The target was a DUF1642 domain containing protein.

Target sequence: MKKITKEYVKGTKSYKQLTGEVSPTVPGCVAKWFEENKTDLEVSIWRYIYNFDAHEEEPTDFYNFMNSYDNKPVETLIMMQCGYYIEKEVE

Starting nanobody, numbered sequentially along the chain: EVQLVESGGGLVQPGRSLTLSCAASGSISDSDFNGWYRQAPGKQRELVAAIVASLTYYADSVKGRFTISRDNAKNSIYLQMNSLRPEDTALYYCARKVLGRGGKEYWGQGTQVTVSS

This is the structural model for those sequences.
């Protein structure tokens, strides 16, 4: 059984959606993509969706995250602006 | 297999409103891209409005006049079109891009909107 730890990353925005939001926990590949794109997050999300067929042809772990309903990928990326946890395997 | 059927088009005078509906044969998800496109004769199809999760997009030419919405319980996507102009005359298509299925695209057959005096 592998052990999982979480690393918190403080958000840079206060996202006032009073719906009982909880900071999401994401894999490192999602955190990497988010940190690279967070300055213009909405534009980057739309660009990714626009080019979704190209990403399917060379699927990455981030693509697999985006390509799963269970991940709620767009909502998750938006919520990460308010802070998130990175899931880490224990070495 | 997903089928999309548009309705609500028609002939209206400038300044009036129409609501387009797009009924899906299967369940829709907040994670799917749902969009309204339009195509005037001899022109390229353009994206007019889109919704995915909490994100919405509007073309500059319709911003402030058109509103896209999603009702998952009715498996439907709507386009409220206010303050219609002759330049909005086009065949309007709804489309769904299913992100959980590699971005597979589904298109309706279109509904005609004509704005004329």

Every structure and binding effect described here was computed, and none was measured.

## Step 1: T56I and Y57H

The CDR2 substitutions T56I and Y57H were predicted to be beneficial, and the variant became the current lead. Histidine rested against target W46 as tyrosine had, while binder position 56 only grazed that tryptophan before and after. In CDR3, binder K97 gained a hydrogen bond to the backbone of target Y50. That may have helped, but the contacts at the substituted positions did not explain the gain.

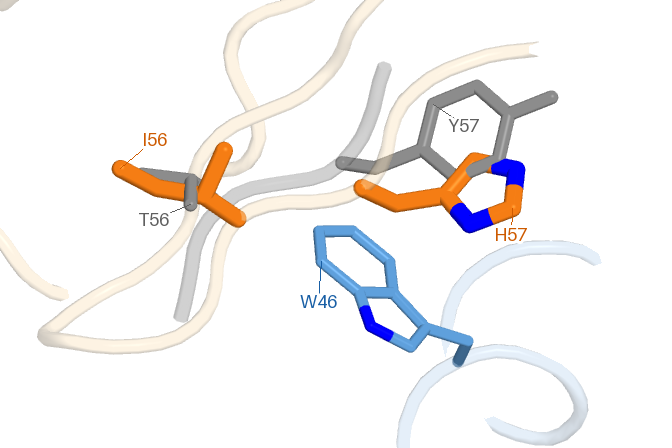
Y57H and T56I beside target W46, with old side chains in gray, new ones in orange and the target in blue. Dashes in these pictures mark polar contacts in a single prediction; only those that persist from model to model count as bonds in the text.

## Step 2: S31Y, H57K and E105S

Together, S31Y, H57K and E105S were predicted to be neutral, so the current lead stayed. The new tyrosine lay against target Y69 as serine had, lysine kept the contact with target W46, and binder position 105 had no lasting partner either way. Hydrogen bonds from binder K97 to the target backbone at I49 and Y50 disappeared, as did the one from the binder's R101 backbone to target N67, without an evident net cost.

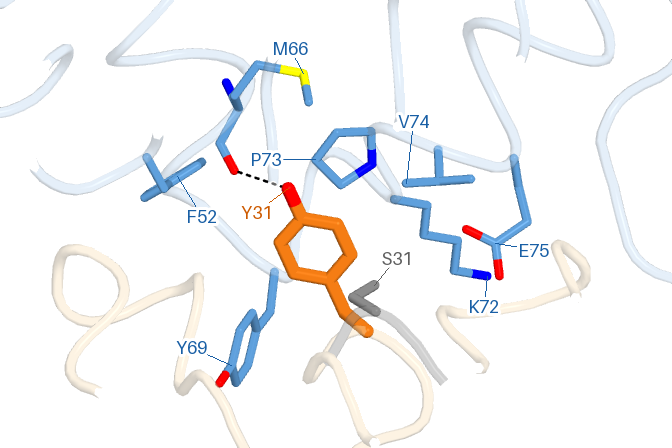
S31Y near target Y69, K72, P73, V74 and E75.

## Step 3: S29F and G100A

With S29F and G100A, the design ranked worse and was set aside. Phenylalanine in CDR1 kept serine's contact with target Y69. In CDR3, alanine settled against that same tyrosine, where glycine had only brushed target N67, S68 and Y69. The backbone of binder R101 lost its hydrogen bond to target N67, but step 2 had absorbed that loss, so the cause of the drop was unclear.

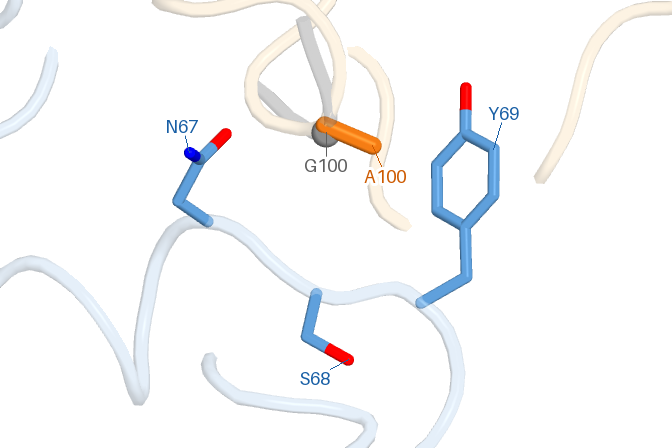
G100A alongside target N67, S68 and Y69.

## Step 4: S31N, A53V and G100A

The combination of S31N, A53V and G100A ranked better, and all three were carried forward. Whereas serine had leaned on target Y69, binder N31 lay against target K72 and P73 and hydrogen-bonded to the backbone of V74 and E75. Asparagine's short amide is well suited to pairing with exposed backbone groups.

Valine at binder position 53 kept target V74 and E75 and also reached the hydrophobic I78, while binder A100 sat against target S68 and Y69. Binder L55 lost touch with target V74, and binder R101 lost its backbone bond to target N67. Since G100A had also appeared in step 3, the other two substitutions seemed likelier sources of the gain, though none was tested alone.

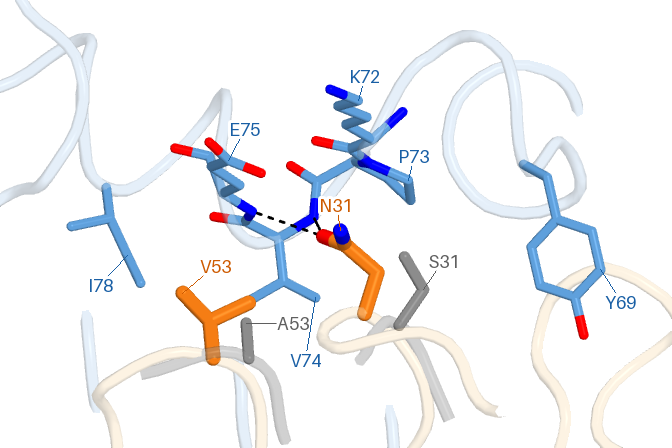
S31N and A53V with target Y69, K72, P73, V74, E75 and I78.

## Step 5: V98K and G103Y

In CDR3, V98K and G103Y left the ranking about the same and were not kept. Lysine, like valine, only skimmed target Y69. Tyrosine made fuller contact with target F52 and D53 than glycine had, and its backbone hydrogen-bonded to target E56. Binder H57 gained a bond to target Y50, and binder L55 regained target V74. However, binder N31 shifted toward target Y69, giving up K72, P73 and the bond to V74, so gains and losses may have cancelled.

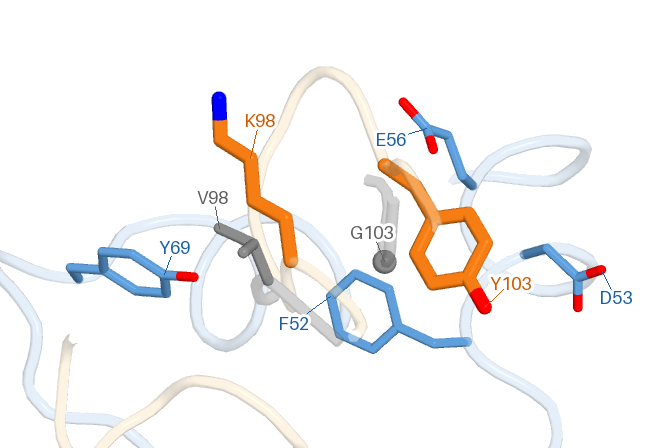
G103Y and V98K with target F52, D53, E56 and Y69.

## Step 6: F33Y and L99F

The predicted effect of F33Y and L99F was neutral, leaving the current lead in place. Tyrosine retained target W46 and I49 and added Y50, while the new phenylalanine covered target I49 and F52 as leucine had. Binder H57 gained packing and a hydrogen bond with target Y50, and the binder's A100 backbone bonded to target N67. Binder K97 lost its bonds to the target backbone, perhaps offsetting those additions.

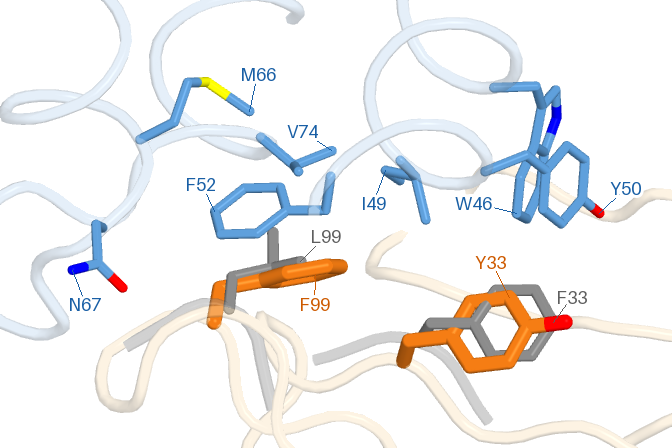
L99F and F33Y among target W46, I49, Y50 and F52.

## Step 7: N31Y and A100G

N31Y with A100G was predicted to be strongly deleterious and was dropped. The variant could not be placed reliably on the target, so its contacts were unknown. Tyrosine removed the amide that had bonded to the target backbone at V74 and E75, and glycine removed the methyl group beside target S68 and Y69. Tyrosine had been tolerated at binder position 31 in step 2, but there it replaced a serine without those bonds to lose.

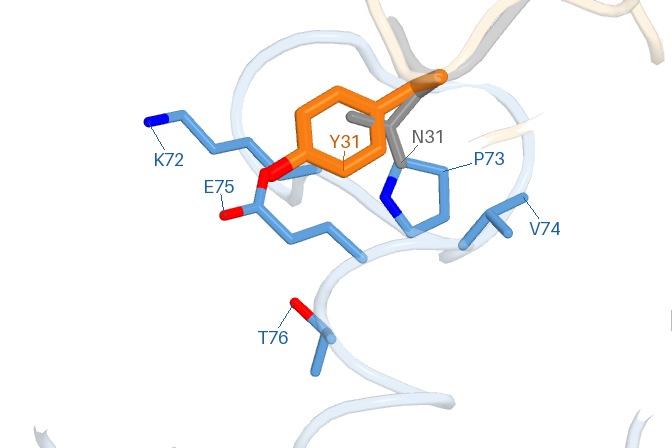
N31Y laid onto the earlier design's pose, near target K72, P73, V74 and E75.

## Step 8: N31W and G103V

The variant carrying N31W and G103V ranked far worse, and the current lead stood. No dependable binding arrangement emerged. Tryptophan was probably too bulky to copy asparagine's close approach to the target backbone at V74 and E75. Valine may also have restricted CDR3, where a flexible glycine had passed lightly by target F52 and D53.

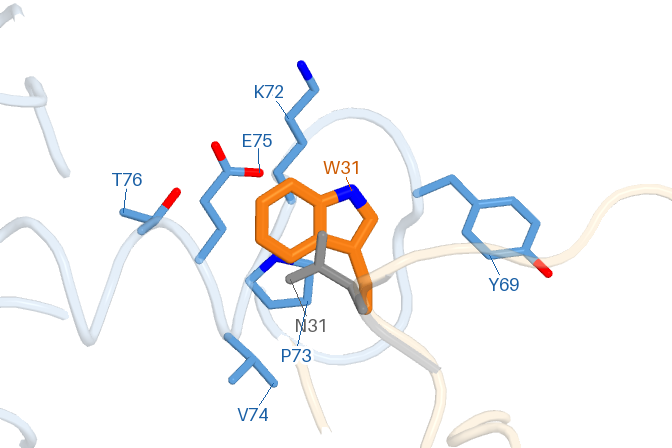
N31W superimposed on the earlier design's pose, with target Y69 and K72 through T76.

## Step 9: A100L and R101F

A100L and R101F, neighbours in CDR3, were predicted to be highly deleterious and went no further. Alanine had fitted against target S68 and Y69, while arginine had made only glancing contact with target N67. Two bulky hydrophobic side chains may have been hard to accommodate along this target loop, although the modelled complex was too uncertain to show it.

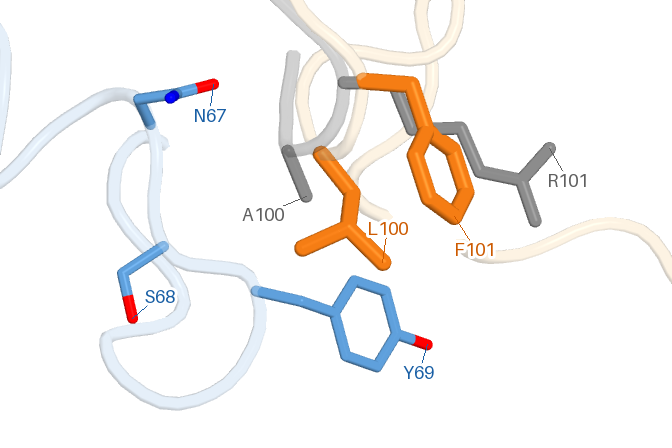
A100L and R101F next to target N67, S68 and Y69.

## Step 10: D32M, K97Y and L99K

After D32M, K97Y and L99K, the design ranked far worse and was discarded, with no clear position on the target. In the current lead, binder D32 hydrogen-bonded to target Y69, binder K97 bonded to the target backbone at I49 and Y50, and binder L99 lay against target I49 and F52. The substitutions replaced both polar side chains and put a charge at a hydrophobic contact. Any of these could have contributed.

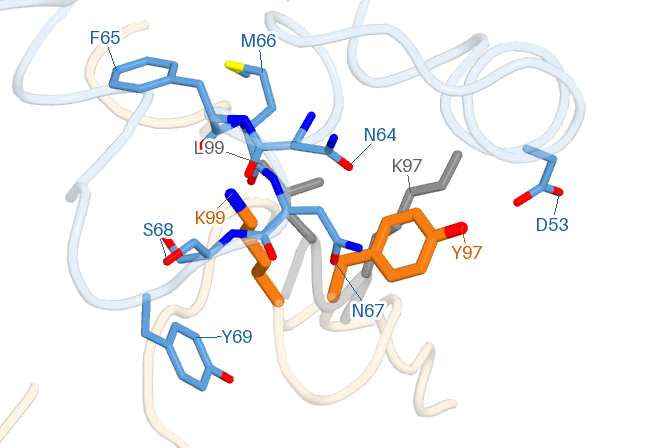
K97Y and L99K laid onto the earlier design's pose, with target D53 and N64 through Y69.

## Step 11: H57L, L99F and G102V

H57L, L99F and G102V together ranked far worse and were not adopted. Leucine still met target W46, and phenylalanine still met target I49 and F52, but valine lost glycine's backbone hydrogen bond to target N67 and found no stable replacement. Binder K97 lost its bonds to the target backbone and binder N31 left target P73, although binder S29 gained a bond to target Y69. Because step 6 had tolerated L99F, suspicion fell on H57L and especially G102V, which may have prevented a loop shape that glycine allowed.

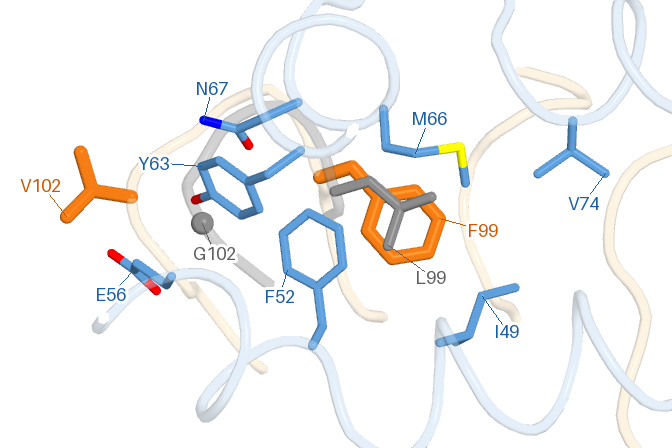
L99F and G102V near target I49, F52, M66 and N67.

## Step 12: V52N and S54T

The CDR2 pair V52N and S54T was predicted to be strongly deleterious, so the current lead was retained. Binder V52 had nestled among target W46, I49 and V74, whereas binder S54 had scarcely reached target I78. The variant gave no trustworthy complex, but a polar amide in that hydrophobic cluster was a plausible cause, since it would shed water with few hydrogen bonds in return.

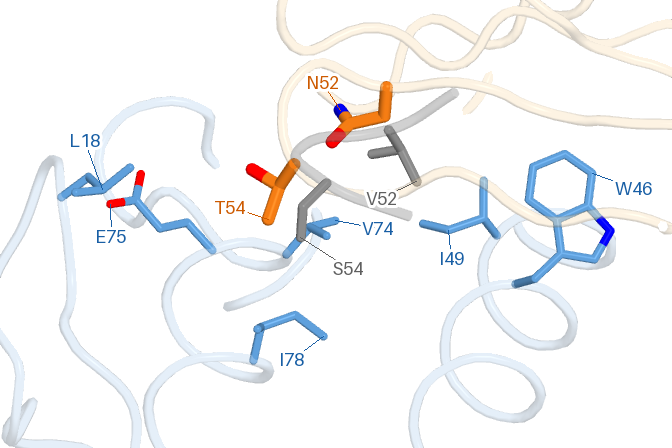
V52N and S54T with target W46, I49, V74 and I78.

## Step 13: N31Y and A100S

Pairing N31Y with A100S gave a design that ranked far worse and was left behind. Its placement on the target was unresolved. Serine kept a small side chain at the position facing target S68 and Y69, yet the result matched step 7. That pointed toward the shared substitution, and the loss of asparagine's bonds to the target backbone at V74 and E75.

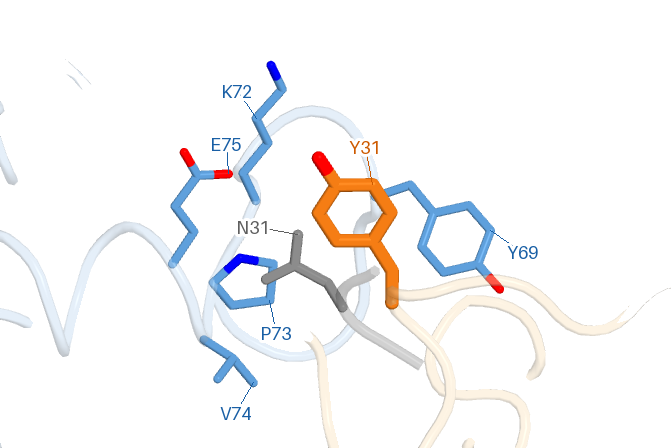
N31Y beside target Y69, K72, P73, V74 and E75.

## Step 14: S29V, V52L and H57I

For S29V, V52L and H57I, the predicted effect was severely deleterious, and none was kept. Serine had touched target Y69, valine had filled the space by target W46, I49 and V74, and histidine had rested on W46. The new contacts could not be established. Leucine preserved the hydrophobic character of binder position 52, so size or shape may have mattered there, though the other substitutions could also have been responsible.

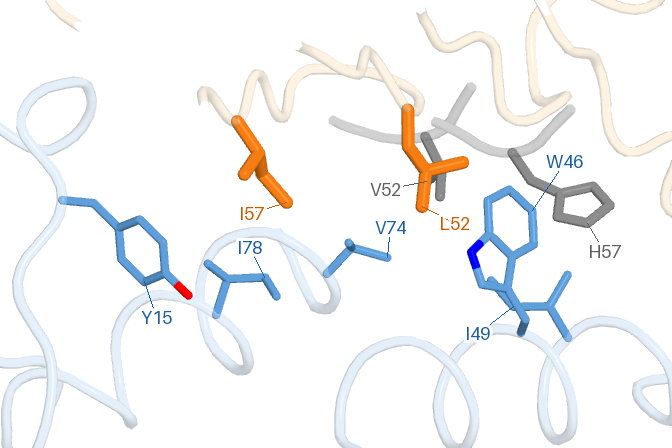
V52L and H57I near target W46, I49, V74 and I78.

## Step 15: H57R and A100G

H57R and A100G ranked about level with the current lead and did not replace it. Arginine lay against target W46, as histidine had. Glycine loosened the contact with target S68 and Y69, while binder R101 recovered its backbone bond to target N67 and binder K97 lost its bond to target Y50. Alanine therefore looked dispensable here, strengthening the inference that N31Y had driven the drop in step 7.

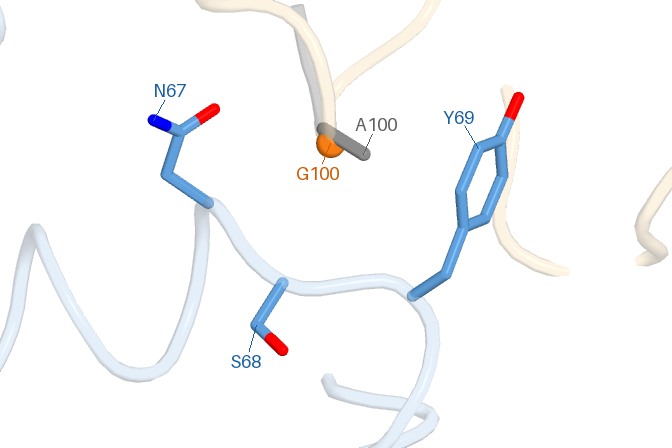
A100G alongside target N67, S68 and Y69.

## Step 16: N31Y, A50V and G103M

The set of N31Y, A50V and G103M was predicted to be highly deleterious and was rejected. No well-defined complex resulted. Once more, the asparagine that bonded to the target backbone at V74 and E75 was gone. Valine might also have crowded target W46, where alanine had fitted, and methionine replaced a flexible glycine at the edge of target F52 and D53.

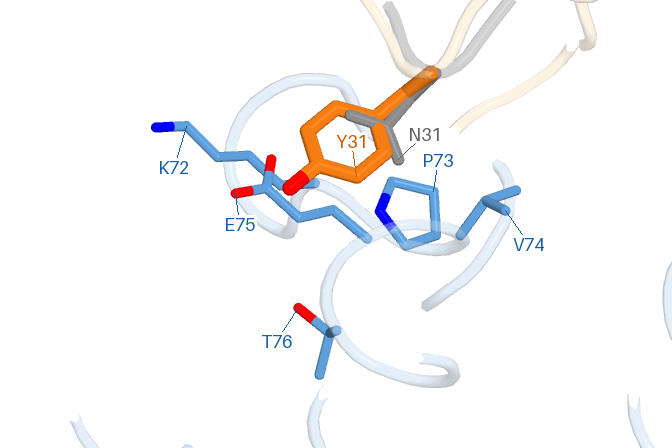
N31Y overlaid on the earlier design's pose, beside target K72 through T76.

## Step 17: V52F and G102H

With V52F and G102H, the nanobody ranked far worse, and the current lead held. Its orientation on the target was uncertain. Phenylalanine may have overfilled valine's space among target W46, I49 and V74, while histidine may have disturbed the backbone bond that glycine had made to target N67. Both readings fitted the earlier steps, but they could not be separated.

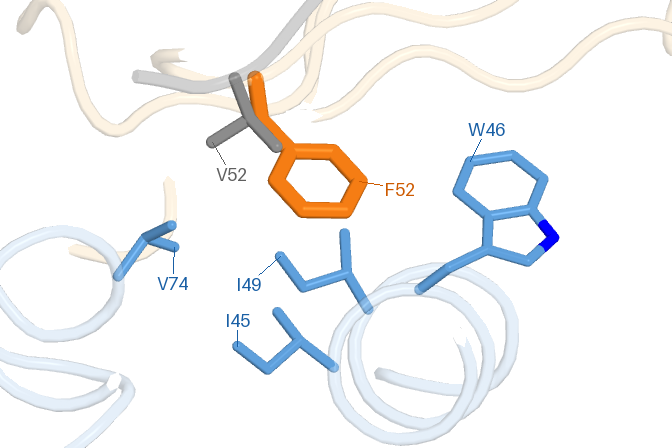
V52F among target I45, W46, I49 and V74.

## Step 18: S29N, L55D and L99D

S29N, L55D and L99D were predicted to be strongly deleterious and were not carried forward. Binder S29 had touched target Y69, binder L55 had spanned target E42, I45, W46 and I78, and binder L99 had covered target I49 and F52. There was no reliable structure to inspect, but burying aspartates on these largely hydrophobic surfaces would probably be costly, and target E42 could have added charge repulsion.

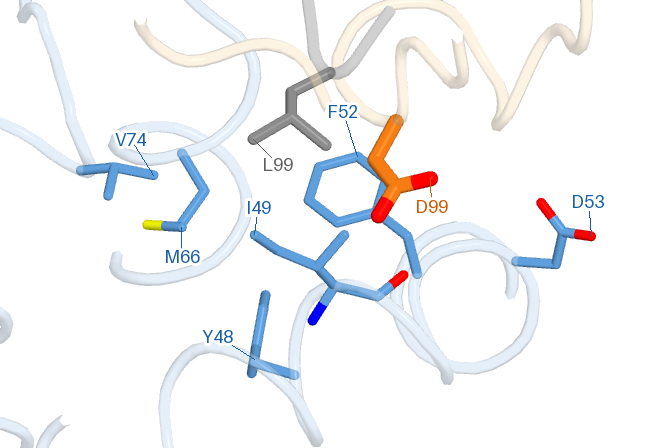
L99D laid onto the earlier design's pose, near target I49, F52 and D53.

## Step 19: S29Y and F33M

The CDR1 substitutions S29Y and F33M were predicted to be beneficial, and both joined the current lead. Tyrosine kept serine's contact with target Y69 and added a hydrogen bond to its backbone. The phenylalanine tried in step 3 had lacked a hydroxyl for such a bond. Methionine offered a more flexible hydrophobic side chain to the same target partners, W46 and I49, while binder K97 lost its bond to target Y50. Either substitution, or both, could have supplied the gain.

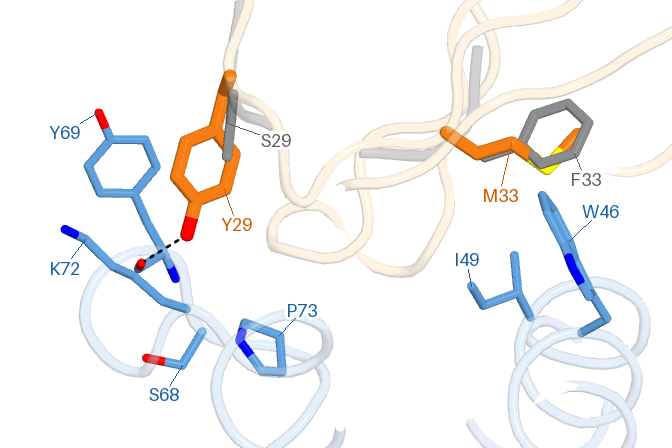
F33M and S29Y with target W46, I49, S68 and Y69.

## What this target wants from a binder

The design from step 19 was the best overall. It ranked far better than the start, and its interface was predicted with confidence. It carried S29Y, S31N, F33M, A53V, T56I, Y57H and G100A.

Final sequence: EVQLVESGGGLVQPGRSLTLSCAASGSIYDNDMNGWYRQAPGKQRELVAAIVVSLIHYADSVKGRFTISRDNAKNSIYLQMNSLRPEDTALYYCARKVLARGGKEYWGQGTQVTVSS

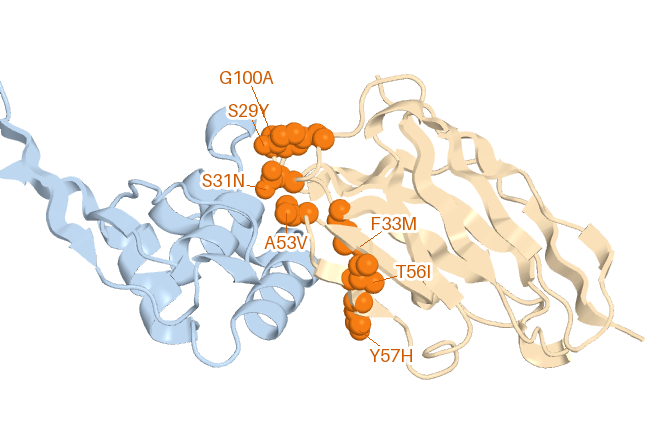
The whole final complex, with the target in pale blue, the binder in pale orange and side chains that differ from the start as orange spheres.

The predictions favored hydrophobic side chains over the target's helical surface at W46, I49, F52, V74 and I78, supplied by binder M33, A50, V52, V53, L55 and L99. Binder positions 33 and 99 tolerated aromatic rings. Position 52 appeared to need valine's compact shape, since every variant with a polar or larger residue there ranked far worse, though always alongside other substitutions. At binder position 57, histidine, lysine and arginine all seemed compatible with target W46, while leucine and isoleucine appeared only in designs that ranked far worse.

Around that core, the predictions favored hydrogen bonds involving backbone atoms: binder N31 with target V74 and E75, binder Y29 with target Y69, and binder G102 with target N67. Binder K97 also bonded to the backbone of target I49, although some neutral variants did without that bond. Beside target S68 and Y69, a small alanine or glycine suited binder position 100.

On the binder, the predictions argued against replacing N31 with a large aromatic residue, putting charges at 55 or 99, and adding bulky side chains at 52, 100 or 102. They favored keeping the hydrophobic core and N31's backbone bonds intact, because extra contacts brought no predicted benefit in steps 5 and 6, where existing ones gave way.